Mutating a minibinder against HypA

A histidine right beside the amino terminus helps the hydrogenase maturation factor HypA hold nickel. HypA is the target here, and the binder is a helical miniprotein of 88 residues. Every structure and outcome below comes from computation, so better and worse describe predicted interfaces and not measured affinities.

Target sequence: MHELSIAHQLVELAVENADRMGLRRVTALHVRVGALSGVVQEALRFAYDIAAAGTAVEGARLIIEDVPVVIYCPACRAERSLPAPVPARCPVCGTPSGDVRAGRELELYALEGEADEEGNR

Starting binder: SREEAERELEAKTKLKRRMLLFFQFRLERAEDEEARAYWRREIRELREVLENAPDKSQAELLEIFKEFVREADEFLDRKEREEAARNQ

Co-folded model of the target and the binder:
Amino acid sequence: MHELSIAHQLVELAVENADRMGLRRVTALHVRVGALSGVVQEALRFAYDIAAAGTAVEGARLIIEDVPVVIYCPACRAERSLPAPVPARCPVCGTPSGDVRAGRELELYALEGEADEEGNR
Amino acid sequence: SREEAERELEAKTKLKRRMLLFFQFRLERAEDEEARAYWRREIRELREVLENAPDKSQAELLEIFKEFVREADEFLDRKEREEAARNQ
Repeated sequence: MHELSIAHQLVELAVENADRMGLRRVTALHVRVGALSGVVQEALRFAYDIAAAGTAVEGARLIIEDVPVVIYCPACRAERSLPAPVPARCPVCGTPSGDVRAGRELELYALEGEADEEGNR
Repeated sequence: SREEAERELEAKTKLKRRMLLFFQFRLERAEDEEARAYWRREIRELREVLENAPDKSQAELLEIFKEFVREADEFLDRKEREEAARNQ
């Protein structure tokens, strides 16, 4: 658990990217959070509000995209999206799998904001 | 102006509430009585500090909060190590 440290890192990255993009105002941060990231999303939202206070992204919405666990099922020879992060079993045939293809994400992937100039993108 | 002062007070009040909720969610998710007792104590201590800090800026409140979070992170790291040792 390190939601405040994660929130500070996300805010820092957002401020840096907003500067590079020439955004006058940031209105939203888009973050992918995988079911296996170990992040408690409600704690992250509170930590984000705290970390963003007094920064250039204060007031910007935190938009979290949930990323489900995806495993490779060797019996089905297919990727399977799990309805819950555990147990890691194929939801079709029940075969256990440790071959995780998605679900560990923790990344800022987009910003929304008001630009100073069109050419800054 | 009076409007700016009122907005600053509202922002600080909201920040203090979020700081307490950060630990309240931890209490709600605690899986054993040691953890619940720890979070109750953290919440009580943080609330007392926040009530006794009417003149502190948001930046000063954040620095206080960071110390509480640092201690909480150490507690959680210890609990994770203890759980890992039991599962070997």

The starting design has no reliably predicted position on HypA. Each mutant is built on the best design so far and compared with it, and its mutations are carried forward only if it ranks better. Mutations always refer to the binder, and target residues are marked as such.

With R18L+Q58R, computed binding goes up. The binder now takes a defined pose, with L18 on helix 1 resting against target D49 and I50, and R58 on helix 3 forming a salt bridge with target E58, which happens to share its number. Leucine plausibly suits the nonpolar isoleucine, while arginine offers the glutamate a charge that glutamine lacks. Either or both could be responsible, and both are kept.

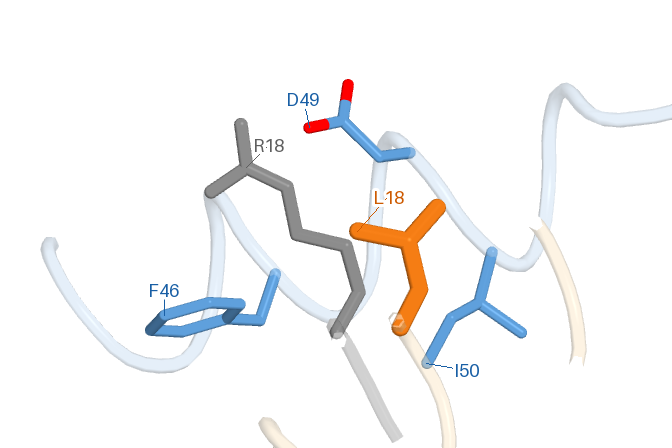
R18L is shown near target F46, D49 and I50, with the old side chain in gray, the new one in orange and target residues in blue. Each close-up shows one of several predicted models, with close polar atoms joined by dashes; the description keeps to bonds found in a majority of the models.

The mutant R58T+D73L+L76W ranks far worse. Beforehand, R58 pairs with target E58, and D73 and L76 lie against target M1. Afterwards the binder cannot be placed with confidence. Threonine cannot make the salt bridge, and the other mutations may fit poorly around the target's amino terminus, though their effects cannot be separated.

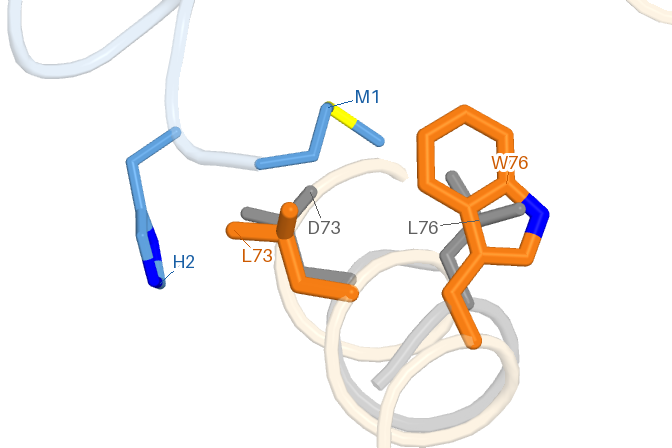
D73L+L76W is laid onto the earlier design's pose beside target M1 and H2.

L18F+R29H brings a large predicted loss. It alters the leucine against target D49 and I50 and the helix 1 arginine paired with target E42, and no dependable pose remains. Histidine is shorter than arginine and mostly uncharged at neutral pH, making it a poor substitute in a salt bridge. The rigid phenylalanine ring may also be awkward where leucine fits.

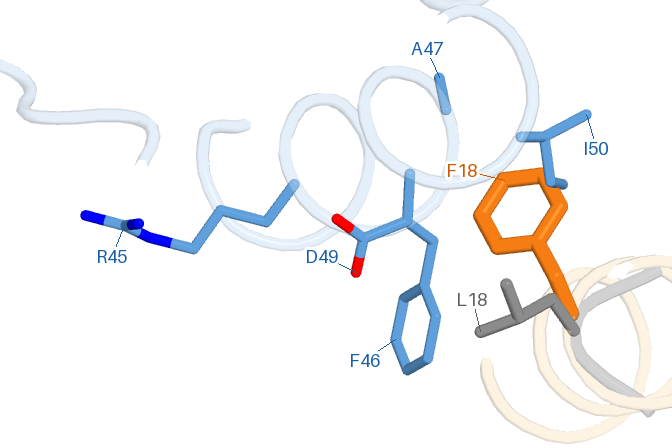
L18F is laid onto the earlier design's pose with target R45, F46, A47, D49 and I50.

For R58H+F65I, computed binding goes down sharply and the pose becomes uncertain. In the best design so far, R58 reaches target E58, while F65 on helix 3 spans target L4 and I50. Histidine probably gives up the charge pair, and the smaller, branched isoleucine may fail to bridge the two target helices as the ring does.

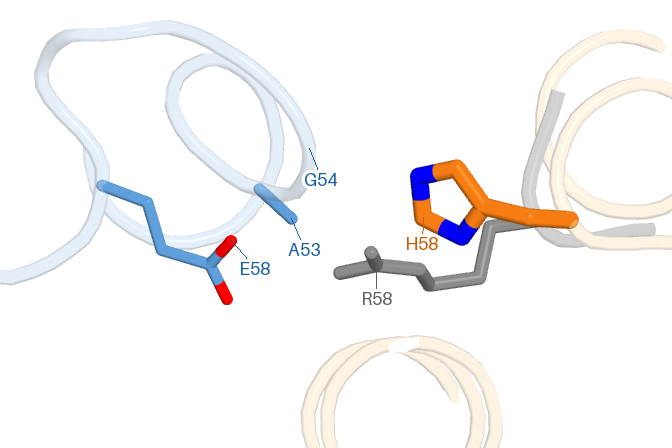
R58H is overlaid on the earlier design's pose near target A53, G54 and E58.

L18R+K56L is predicted to be deleterious. K56 lies in a loop with no lasting target contact, whereas L18 touches target D49 and I50. The mutant loses its defined pose even though R58 is still present. This suggests that leucine at 18 matters in its own right, although the loop mutation could contribute.

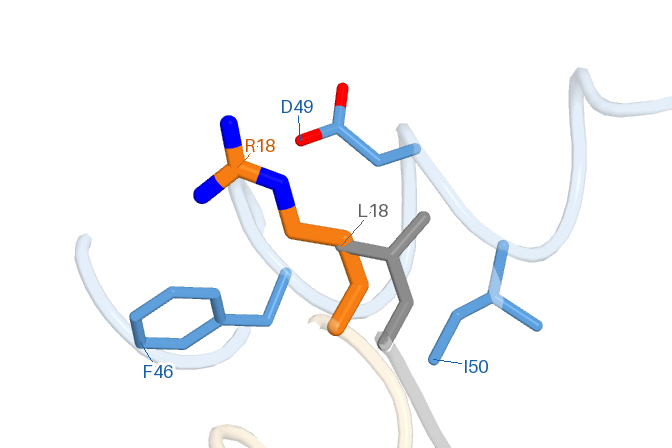
L18R is shown beside target F46, D49 and I50.

The pair L15V+L18K ranks much worse. Both helix 1 leucines lean on target I50, with L18 also meeting target D49, and without them the prediction settles on no clear arrangement. Valine has less reach, and lysine puts a charge beside a nonpolar side chain. The nearby aspartate might seem to invite lysine, but covering the isoleucine appears to matter more.

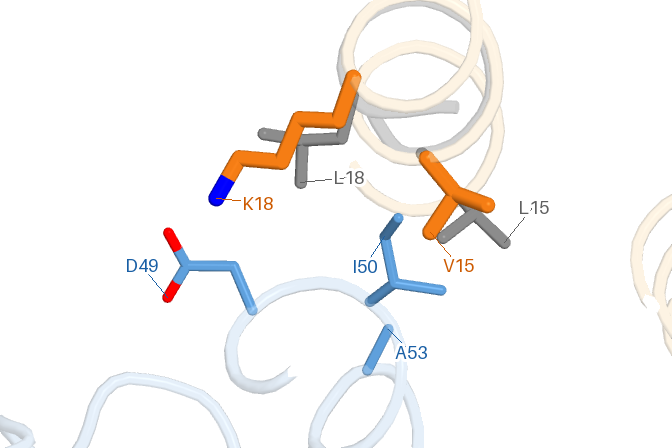
L15V+L18K is laid onto the earlier design's pose with target D49, I50 and A53.

F65L+V69M gives a predicted loss. F65 contacts target L4 and I50, and V69, a turn along helix 3, also meets target L4. Both replacements are hydrophobic, yet the mutant has no trustworthy pose. Shape probably counts here: leucine offers less surface than phenylalanine, and methionine needs more room than valine.

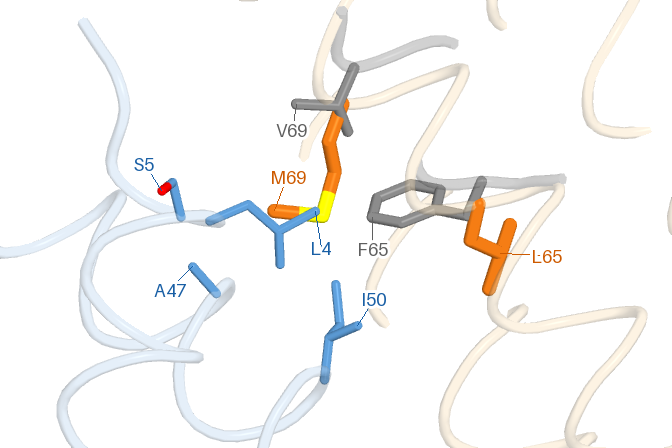
F65L+V69M is overlaid on the earlier design's pose near target L4, S5, A47 and I50.

With L15I+F65I+D77T, computed binding falls steeply. The original residues meet target I50 through L15, target L4 and I50 through F65, and target H2, faintly, through D77. The mutant's position is unresolved. All the new side chains branch close to the backbone, which helices tend to disfavor and which may change the fit around target I50.

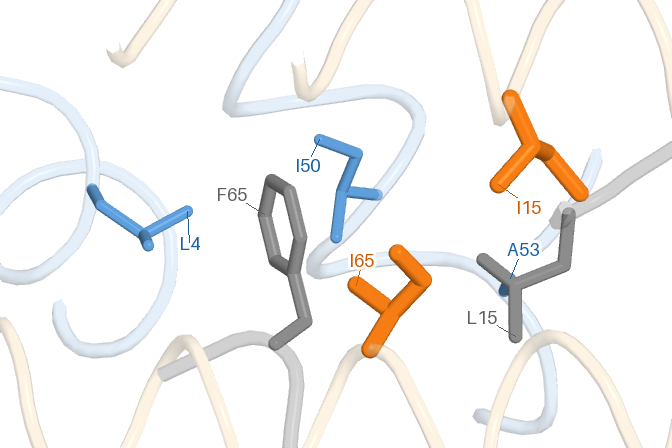
L15I+F65I is shown with target L4, I50 and A53.

D77V alone ranks worse. The aspartate, late in helix 3, only grazes target H2, yet valine leaves the binder without a reliable placement. So light a contact does not fully explain the result. A polar side chain may be preferred beside the histidine, or valine may suit the helix less well.

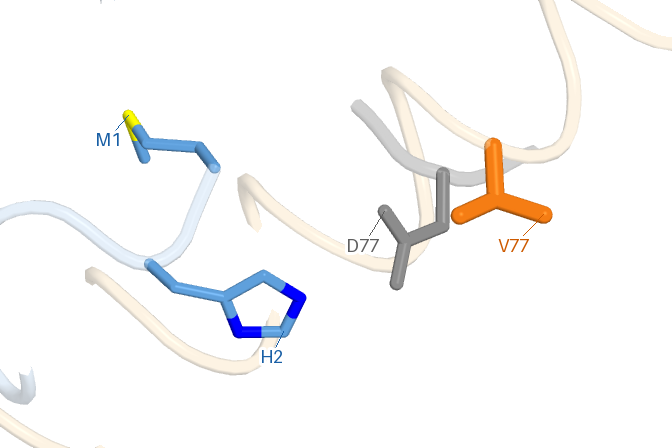
D77V is shown beside target M1 and H2.

L62R+E63R+K66R is predicted to be strongly deleterious. L62 and K66 sit against target H8, while E63 has no consistent partner on the target. With the arginines in place, no convincing complex emerges. Clustering bulky positive side chains while removing a negative one may crowd target H8 or unsettle helix 3.

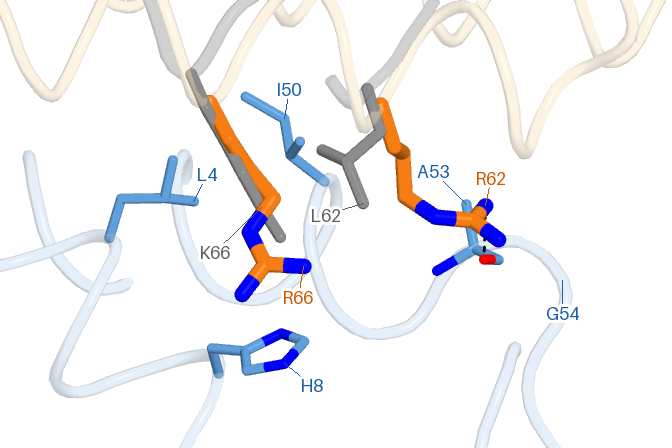
L62R+K66R is shown with target L4, H8, I50, A53 and G54.

Computed binding goes down with E45R+R58P, and the pose is again in doubt. Binder E45, on helix 2, makes no steady contact, so the likelier cause is the loss of the bridge from R58 to target E58. Proline also restricts the backbone and could alter the start of helix 3.

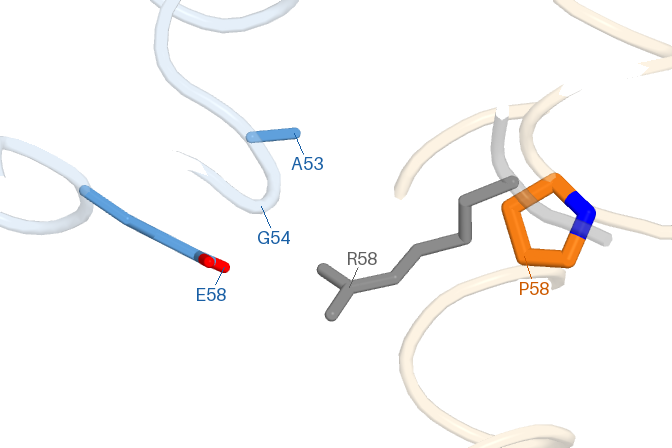
R58P is shown near target A53, G54 and E58.

F22M+L62V+V69S yields a predicted gain. On helix 1, M22 keeps the contacts that phenylalanine makes with target F46 and A47. V62 only brushes target H8 and I50, where leucine rests against that histidine, and S69 stays against target L4 as valine does. Binder M19 also comes to lie on target I50. Smaller or more flexible side chains may let the helices settle together differently, but no single mutation can take the credit. All three are carried forward.

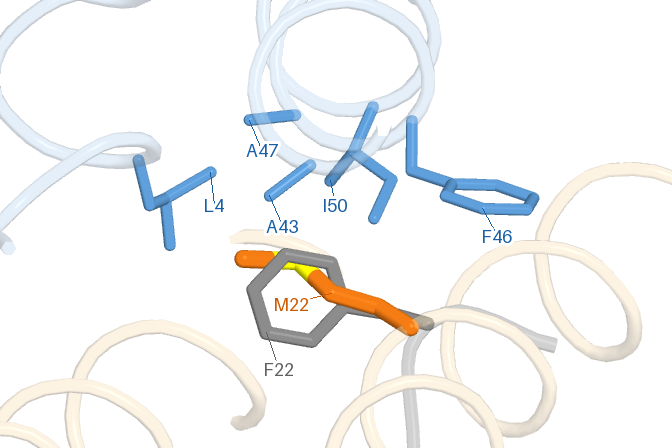
F22M is shown among target L4, A43, F46, A47 and I50.

The mutant L15R+L18R+M22F ranks far worse. In the best design so far, L15 covers target I50, L18 lightly touches target F46, D49 and I50, and M22 meets target F46 and A47. The mutant has no well-defined pose. Surrounding the isoleucine with charged groups is a plausible cause, so the result says little about restoring phenylalanine at 22.

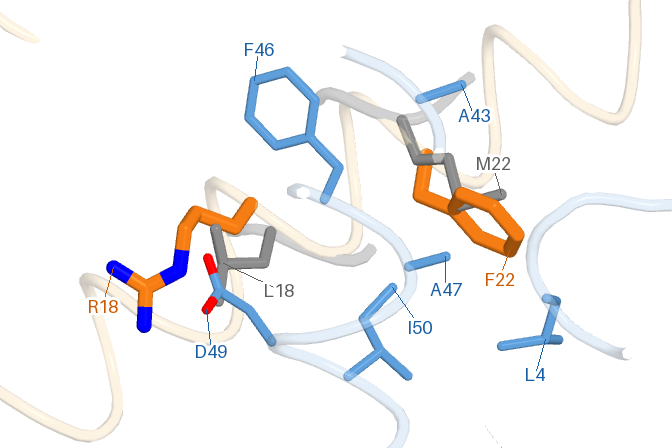
L18R+M22F is shown with target L4, A43, F46, A47, D49 and I50.

L21G is predicted to be beneficial. Leucine at this helix 1 position presses on target F46, whereas glycine hardly reaches it, and binder L18 regains a fuller contact with target I50. Glycine usually destabilizes helices, which makes the result surprising, but this single mutation isolates the effect. Removing the side chain may let helix 1 sit more comfortably over the target. G21 is kept.

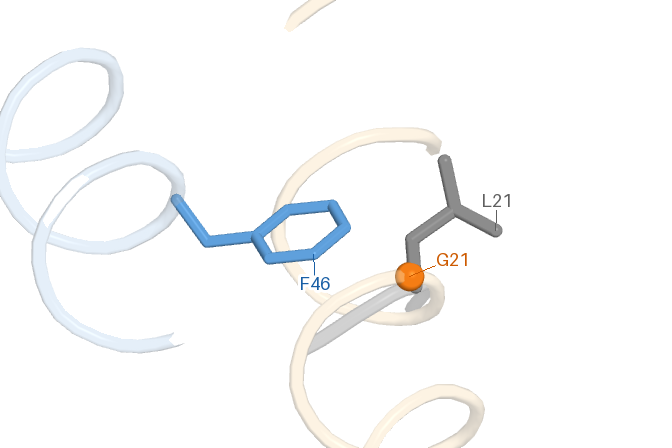
L21G is shown beside target F46.

R58A+F65L produces a large predicted loss, with no secure placement of the binder. Alanine cannot replace the salt bridge to target E58, and leucine removes the ring lying across target L4 and I50. Every mutant that replaces R58 or F65 has ranked lower, although neither residue has been changed alone.

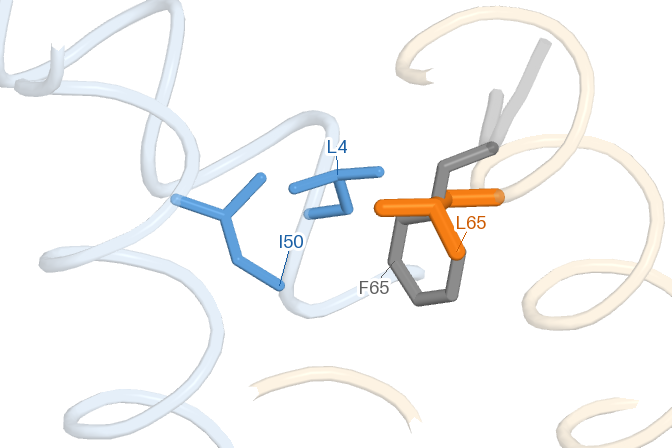
F65L is shown with target L4 and I50.

With F25H+K66M+A72W, computed binding drops a long way. F25 on helix 1 lies across target V40, E42, A43 and F46, while H25 holds no steady contact. M66 keeps the lysine's contact with target H8 and adds target L4, and W72 reaches target M1, where alanine has no steady contact at this stage.

The rest of the interface shifts too. Binder L15, M22 and R58 pick up target A53, I50 and G54, respectively, but L18 leaves target D49, S69 leaves target L4, and R26 loses its salt bridge with target E3. The new contacts apparently do not make up for the lost ones, among which those of F25 are a likely but unproven cause.

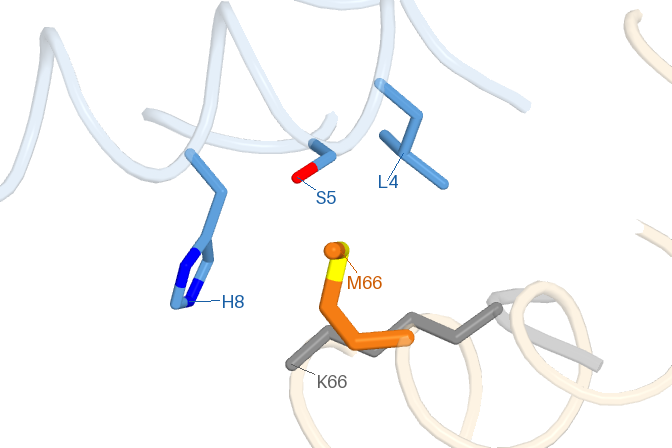
K66M is shown near target L4, S5 and H8.

Q24E+A37E ranks better. Neither position 24 on helix 1 nor position 37 on helix 2 keeps contact with the target, before or after, so the contacts do not explain the gain. The glutamates might act through the binder's own fold or its overall charge. Both are carried forward.

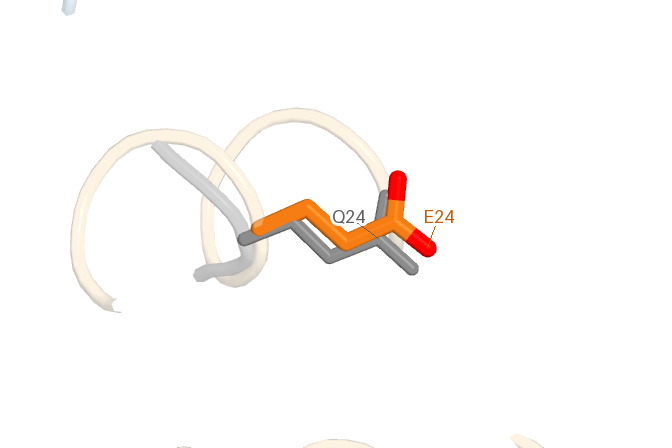
Q24E is shown with no target residue close enough to be drawn.

V62R comes out as a predicted loss. Valine merely skims target H8 and I50, while arginine lies against target I50 and A51 and hydrogen bonds to the backbone of target A53. Binder L15 gains a contact with target A53 as well. More contact need not mean a better prediction: confining a long, charged side chain and partly removing it from water may cost more than the new interactions return.

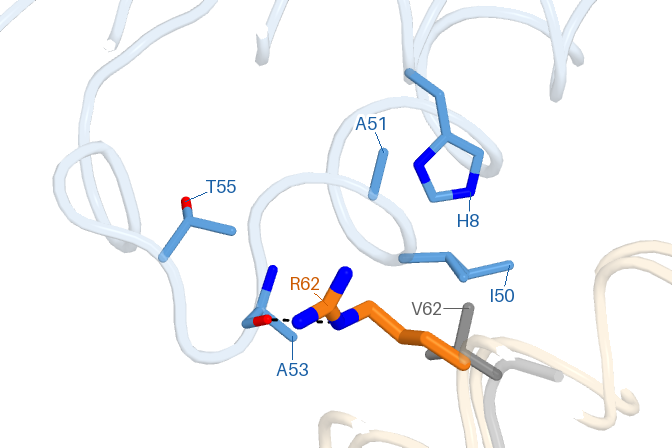
V62R is shown with target H8, I50, A51, A53 and T55.

The best design overall is therefore R18L+L21G+F22M+Q24E+A37E+Q58R+L62V+V69S. It ranks far better than the start, and its interface is predicted with confidence.

Final binder: SREEAERELEAKTKLKRLMLGMFEFRLERAEDEEAREYWRREIRELREVLENAPDKSRAELVEIFKEFSREADEFLDRKEREEAARNQ

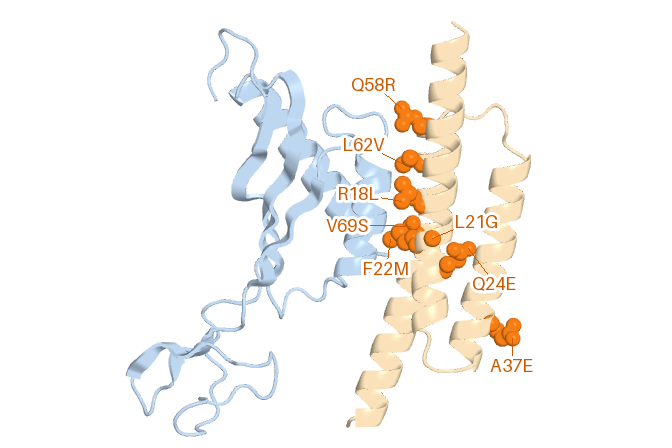
The whole final complex is shown with the target in pale blue, the binder in pale orange and the side chains that differ from the start as orange spheres.

Against HypA, the predictions favor a hydrophobic center supplied by binder helices 1 and 3. L15, L18 and M19 gather around target I50, and a flexible M22 meets target M1, F46 and A47. Aromatic rings appear to suit position 25, over target V40, E42, A43 and F46, and position 65, across target L4 and I50.

Around that center, they favor arginines at 26, 29 and 58, paired with target E3, E42 and E58, while K66 rests on target H8. At the target's amino terminus, binder F23 and A72 touch target M1, and S69 makes a backbone-to-backbone hydrogen bond with it. Polar side chains complete this end, with D73 hydrogen bonding to the backbone of target M1 and H2, and D77 to target H2.

Small residues are favored at 21 and, as part of a combination, at 62 and 69. The changes to avoid are positive charges near target I50 at 15, 18 or 62, smaller replacements for F25 and F65, loss of the bridging arginines, and valine at 77. Only the preferences at 21, 62 and 77 have support from single mutations, and the rest are inferred from combined mutations and modelled contacts.